User: A phenylalanine sits among leucines on one helix of the target, the hydrogenase maturation protease from Cylindrospermopsis. What does a 68-residue helical minibinder need at this site?

Target: MGTAIVIGYGNELFGDDGIGPLIAKVIQRWRLPCVQSLAVHQLTPELAEPIANSRLAIFVDTCINSLYNQVQVQSLLPSPLNSTHTHSSDPQSLLTLSQFLYGNCPSAWLVIVPGEKFQLGDPISPLGKKAIGIALNKITQKLDKLVH

Starting binder: SERRRTAERALRLIRRTIELLKAAPPGEGEKIAFGRDMIETLMARVRREWGGDPDVMAVLAELLRAYN

This is the structural model for those sequences.
Amino acid sequence: MGTAIVIGYGNELFGDDGIGPLIAKVIQRWRLPCVQSLAVHQLTPELAEPIANSRLAIFVDTCINSLYNQVQVQSLLPSPLNSTHTHSSDPQSLLTLSQFLYGNCPSAWLVIVPGEKFQLGDPISPLGKKAIGIALNKITQKLDKLVH
Amino acid sequence: SERRRTAERALRLIRRTIELLKAAPPGEGEKIAFGRDMIETLMARVRREWGGDPDVMAVLAELLRAYN
């Protein structure tokens, strides 16, 4: 039985920086079997344990300078131990920590959602809203492959 | 509480890392250095975020003795 973890991270008070957590919350509401979806303000080292216990990890982040304002999907691998000075600041560091602590690293992907409005109190921008649907579709495609 | 669960997870990570370092074979200097840095970083975070919680700090004190 395979399990997946989705981690959407960012600050919901700051416009499009809240898209990652929003996507994670949408997926939570789907109540998919064998899928854990977490909305967090930032990546922290304790996430290494649930990541190591999954077969698929999907990280969702927002970027101002996303290439061509498109949703990007990148595969991730753990880094060599001597190449990181943080243990949780980015998804790759978390994968490295999971591998180090538990000997396991899931198949992992970073979904980068384009954003343009990041000020305190900003709503999610029209660009960000359009990208959420696209990101959810791409995430669903990865989750479906785990089942099959 | 969620705050307390976060502390417990951080303490488990410290304990796991200490176990790995104690079991590390000779010649694993890179892994030992990474693990020591992680322990020190996590212990500092626990002191910063839960320094007022006596139960958390008691566990951290046990882990510090095991580490040293």

Advisor: Every structure and effect here is predicted, with no input from binding measurements. Each round mutates the parent sequence, the best design so far. Mutated positions are the binder's, and the residues they touch are the target's.

User: M38 lies against H87, L97 and L101, with a backbone hydrogen bond to H87. Tighter or looser binding after M to L at position 38?

Advisor: Much tighter, by prediction. Leucine loses the hydrogen bond but keeps all three neighbours and adds F100. Its compact branch probably fits this hydrophobic patch better. The mutation is kept.

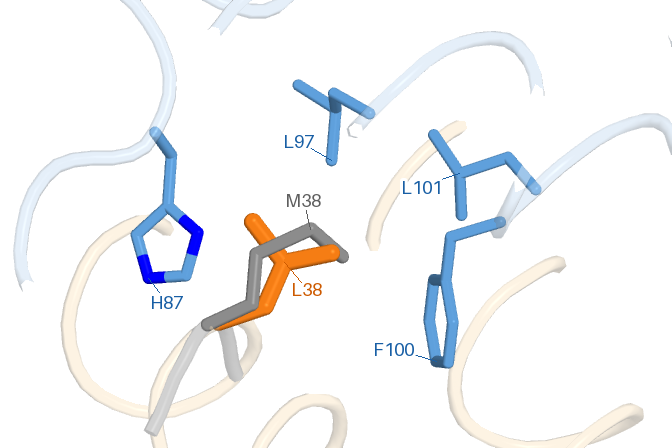
M to L at position 38, with the old side chain gray, the new one orange, and target H87, L97, F100 and L101 blue. The close-ups each come from a single predicted structure, whose polar contacts are dashed; only those that persist from model to model count as bonds in the text.

User: E30 touches L81 and N82. Is the variant with E to D at position 30 going to bind worse?

Advisor: No, about equally in the prediction. The shorter aspartate reaches only N82, suggesting that its contact with L81 is dispensable. The parent sequence stays.

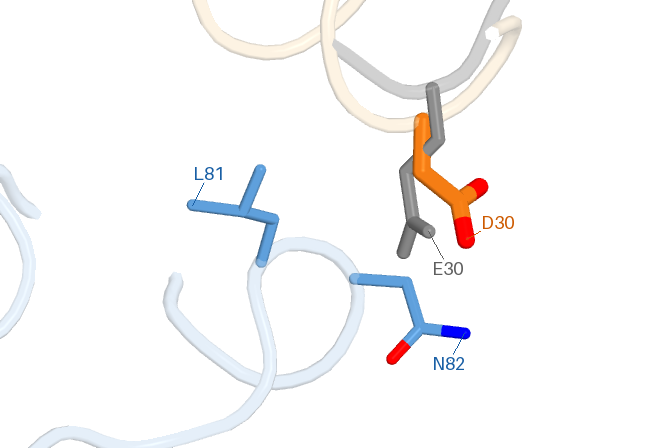
E to D at position 30, beside target L81 and N82.

User: T6 rests on E46, which A10 only grazes. Do T to S at position 6 and A to V at position 10 weaken binding?

Advisor: No, they strengthen predicted binding, and both are kept. Each new residue merely brushes E46, so the contacts don't explain the gain.

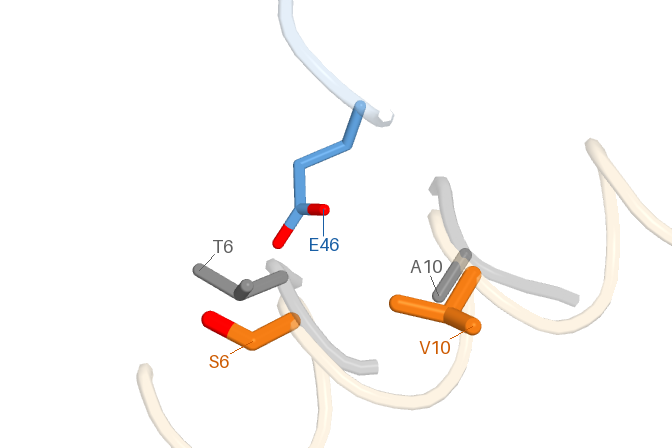
T to S at position 6 and A to V at position 10, near target E46.

User: L13 sits against P45 and E46. Does L to K at position 13 make the association less stable?

Advisor: Yes, the modelled association is far less stable, so leucine stays. The variant cannot be placed reliably, but partly burying a charge may be the cost.

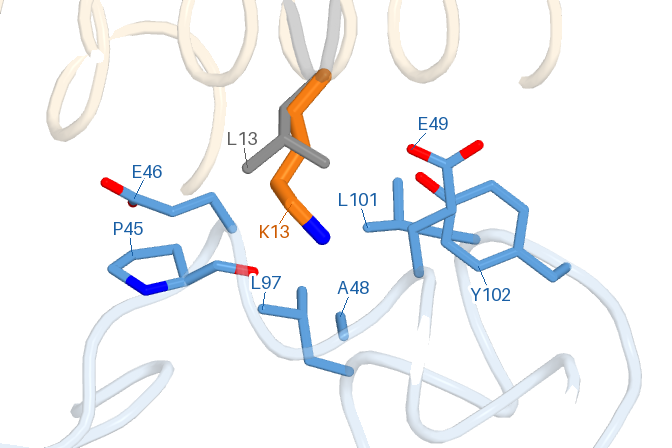
L to K at position 13, overlaid on the parent's pose near target P45, E46, L101 and Y102.

User: R9 touches E46, T17 touches F100, and E30 hydrogen-bonds to N82. Tighter or looser after R to D at position 9, T to Y at position 17 and E to Y at position 30?

Advisor: Far looser, as computed, and none is kept. D9 meets E46, Y17 meets F100 and Y30 meets L81. Repulsion between the acids or crowding by tyrosine could contribute.

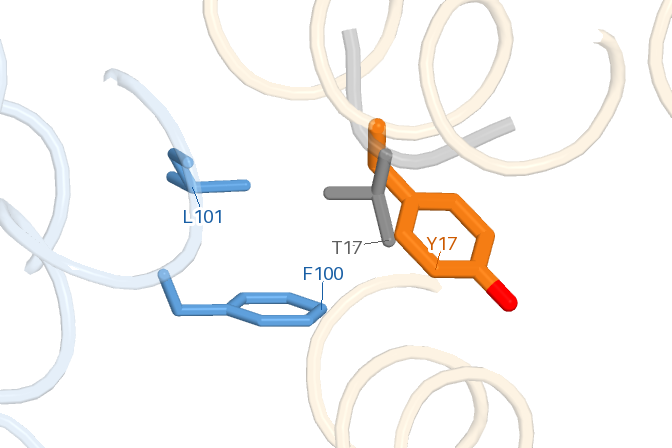
T to Y at position 17, beside target F100 and L101.

User: R16 leans on L101 and hydrogen-bonds to its backbone. Does R to F at position 16 weaken binding?

Advisor: Yes, it is predicted to, so arginine stays. Phenylalanine touches L101 and Y102, but that packing apparently cannot replace the hydrogen bond.

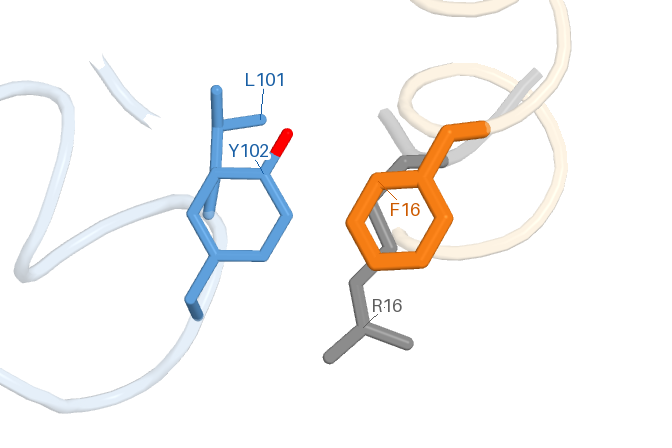
R to F at position 16, beside target L101 and Y102.

User: L20 contacts F100 and L101. Does L to V at position 20 destabilize the association?

Advisor: No, the modelled association becomes more stable, and valine is kept. It holds both contacts while binder R16 gains Y102, so a smaller side chain may let the helix settle closer.

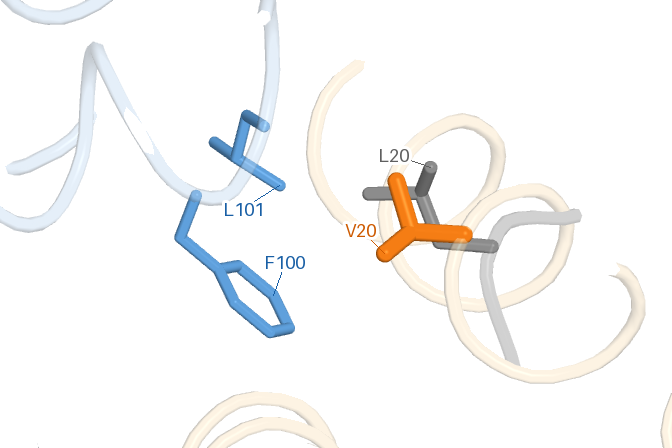
L to V at position 20, against target F100 and L101.

User: F34 nestles among L81, T96, L97 and F100. Tighter or looser after F to W at position 34?

Advisor: Looser, by prediction. Tryptophan keeps those neighbours and adds H87, so lost contacts aren't the explanation. The larger ring may fit less comfortably, and phenylalanine stays.

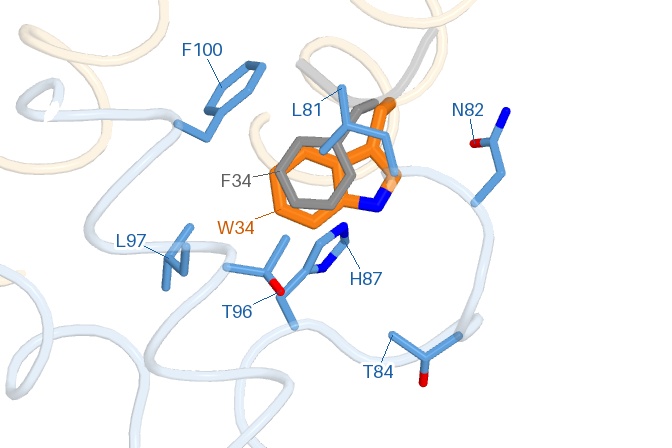
F to W at position 34, among target L81, H87, T96, L97 and F100.

User: A24, in a loop, has no lasting target contact. Will the variant with A to Q at position 24 bind worse?

Advisor: No, it is expected to bind about equally. Glutamine finds no steady partner either, which probably explains it. The parent sequence is unchanged.

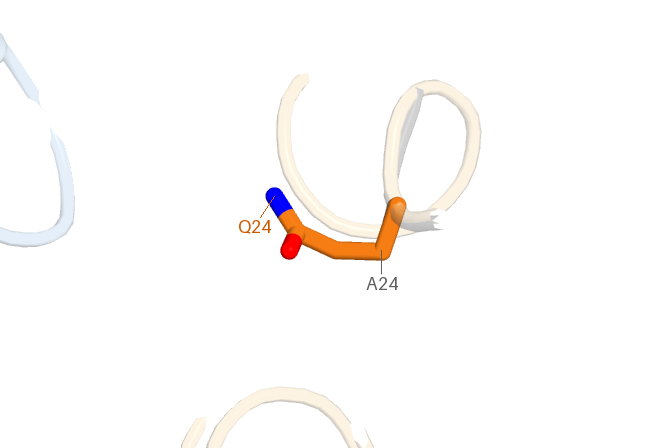
A to Q at position 24, with no target residue near enough to draw.

User: F34 occupies its hydrophobic patch, L42 touches P45, and R45 forms a salt bridge with E46. Do F to V at position 34, L to M at position 42 and R to W at position 45 weaken binding?

Advisor: Yes, greatly in the prediction, and all are dropped. The binder shifts, leaving V34 on P80, M42 on P45 and L97, and W45 on T44 and P45. Losing both the phenyl ring and the salt bridge plausibly unseats it.

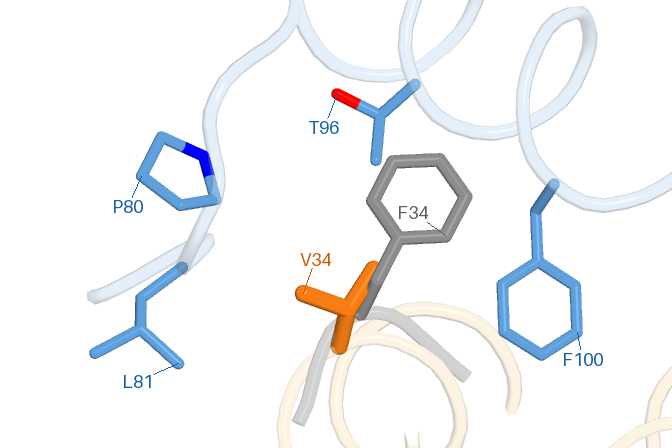
F to V at position 34, with the old binder overlaid on the new pose near target P80, L81, T96 and F100.

User: T17 skims F100 and L101, and K31 lies on F100. Do T to Y at position 17 and K to V at position 31 make the association less stable?

Advisor: Yes, far less stable as modelled, and neither is kept. V31 still touches F100, and Y17 presses on L97, F100 and L101. Binder F34 loses L81, T96 and F100, suggesting that tyrosine crowds it out.

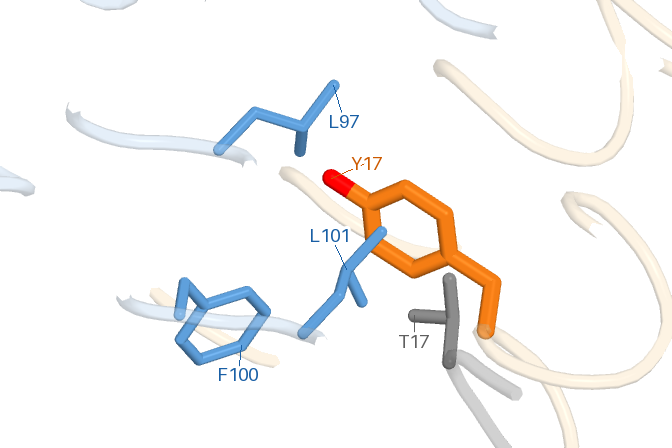
T to Y at position 17, against target L97, F100 and L101.

User: L13 touches P45 and E46, and K31 touches F100. Tighter or looser after L to M at position 13 and K to G at position 31?

Advisor: Looser, as computed, so both are dropped. Methionine adds L97, while glycine scarcely reaches L81 or F100. Glycine may cost packing and helix stability, though the mutations aren't separated.

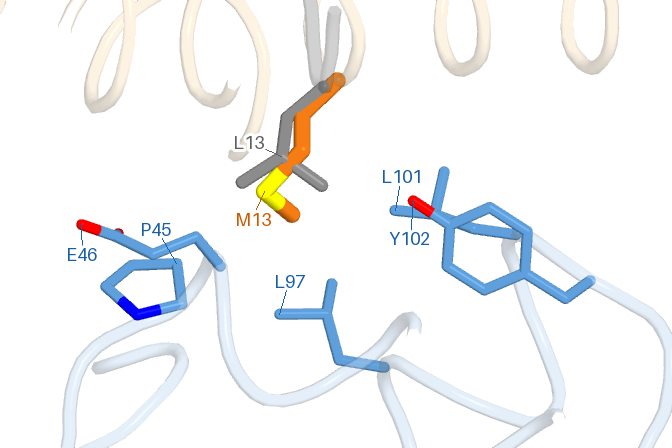
L to M at position 13, near target P45, E46 and L97.

User: S6 has no steady partner. Is the variant with S to T at position 6 going to bind worse?

Advisor: No, about equally by prediction, and serine stays. Threonine only grazes E46. This reversal suggests that the earlier paired gain comes from binder V10.

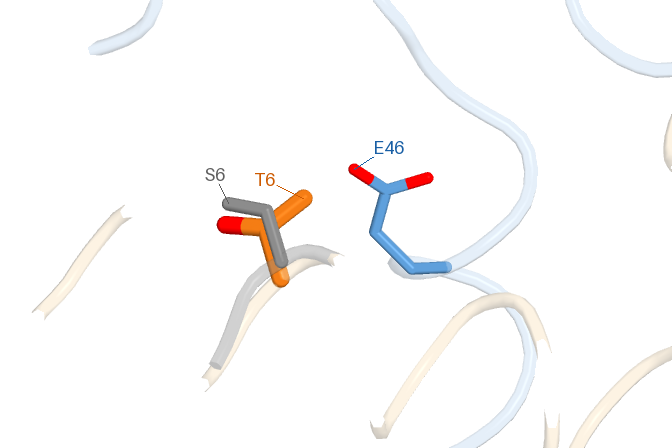
S to T at position 6, near target E46.

User: S6 and A24 lack steady contacts, and G35 just brushes F100. Do S to T at position 6, A to Q at position 24 and G to L at position 35 weaken binding?

Advisor: No, they strengthen predicted binding, and all are kept. L35 rests against F100, while T6 skims E46 and Q24 skims F100. The first two mutations are neutral alone, so leucine probably supplies the gain by covering the ring and steadying its own helix.

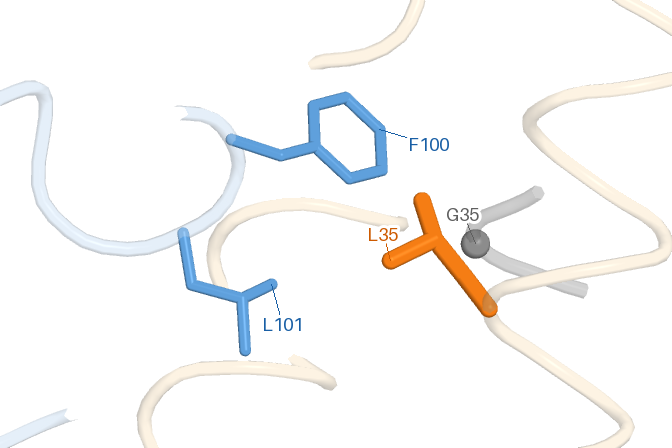
G to L at position 35, beside target F100 and L101.

User: R3 and M57 make no lasting target contact, and T17 grazes L101. Do R to Q at position 3, T to A at position 17 and M to A at position 57 destabilize the association?

Advisor: No, computed stability is about the same. A17 still grazes L101 and the others find no partner, so these side chains seem to contribute little. The parent sequence stays.

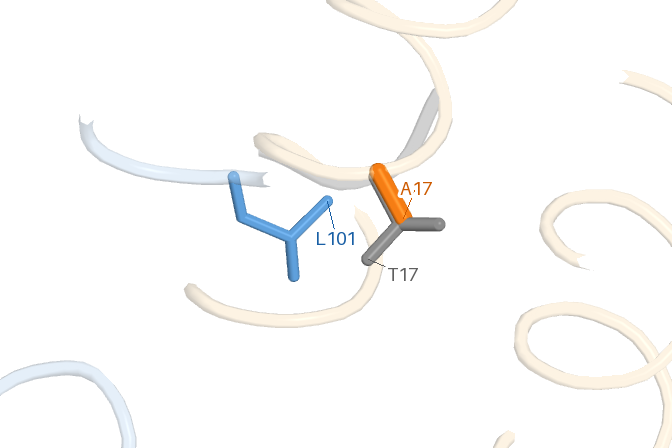
T to A at position 17, near target L101.

User: R12 forms a salt bridge with E49, R16 touches L101 and Y102, and E30 has no steady partner. Tighter or looser after R to K at position 12, R to I at position 16 and E to L at position 30?

Advisor: Much looser in the prediction, and none is kept. K12 preserves the bridge and L30 meets N82, but I16 touches only Y102. The lost hydrogen bond to the L101 backbone is again a likely contributor.

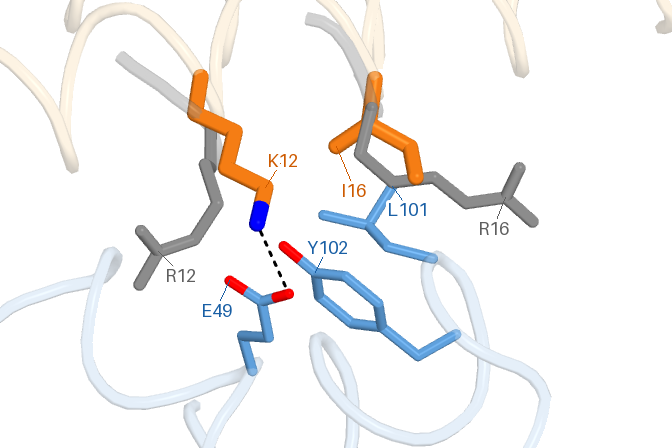
R to I at position 16 and R to K at position 12, near target E49, L101 and Y102.

User: T17 hardly reaches L101. Will the variant with T to V at position 17 bind worse?

Advisor: No, about equally as modelled. Valine makes fuller contact with L101, apparently adding too little to matter. Threonine stays.

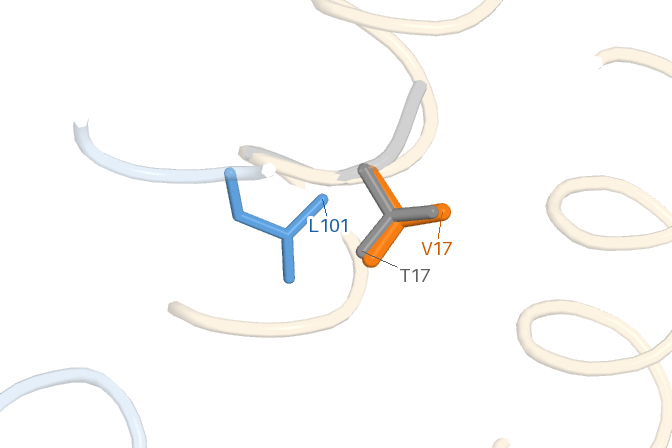
T to V at position 17, beside target L101.

User: T6 brushes E46, E30 lacks a partner, and K31 lies along L81 and F100. Do T to H at position 6, E to L at position 30 and K to Y at position 31 weaken binding?

Advisor: Yes, they are predicted to, and all are dropped. H6 hydrogen-bonds to E46, L30 finds no partner, and Y31 keeps both neighbours. These contacts don't account for the loss.

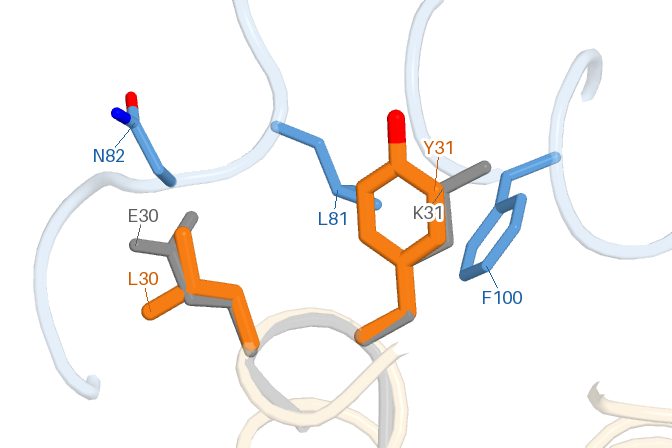
K to Y at position 31 and E to L at position 30, near target L81, N82 and F100.

User: L38 touches P45, and R45 pairs with E46. Do L to F at position 38 and R to F at position 45 make the association less stable?

Advisor: Yes, far less stable by prediction, and neither is kept. F38 touches P45 and L97, while F45 has no steady target contact. The missing salt bridge and extra bulk at position 38 could both contribute.

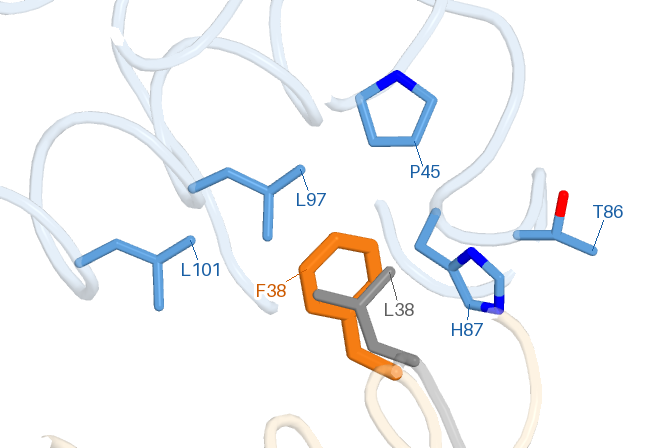
L to F at position 38, among target P45, H87, L97 and L101.

User: Which design is best overall?

Advisor: The one from round 14, predicted to bind far better than the start: SERRRTAERVLRLIRRTIEVLKAQPPGEGEKIAFLRDLIETLMARVRREWGGDPDVMAVLAELLRAYN

It differs from the start by carrying V10, V20, Q24, L35 and L38.

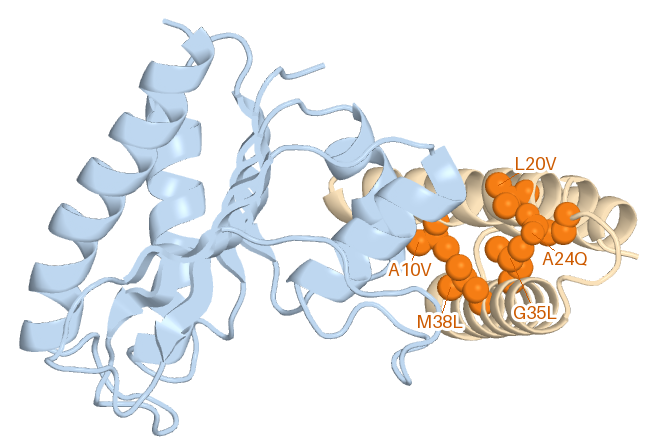
The final complex, with the target pale blue, the binder pale orange and side chains that differ from the start as orange spheres.

User: What does this target want from a binder?

Advisor: The predictions favor well-sized hydrophobic side chains around target L81, L97, F100 and L101: valine at binder position 20, phenylalanine at 34 and leucine at 35, supported by the long chain of K31. Leucines at 13, 38 and 42 cover target P45, and valine at 10 sits against E46.

They also favor arginine at 16 to hydrogen-bond with the target's L101 backbone, and the best design keeps salt bridges from binder R12 and R45 to target E49 and E46. They disfavor lysine at 13, hydrophobic replacements at 16 and tryptophan at 34. Tyrosine at 17, replacing K31 and aromatics at 45 also look best avoided, though that evidence comes only from combined mutations.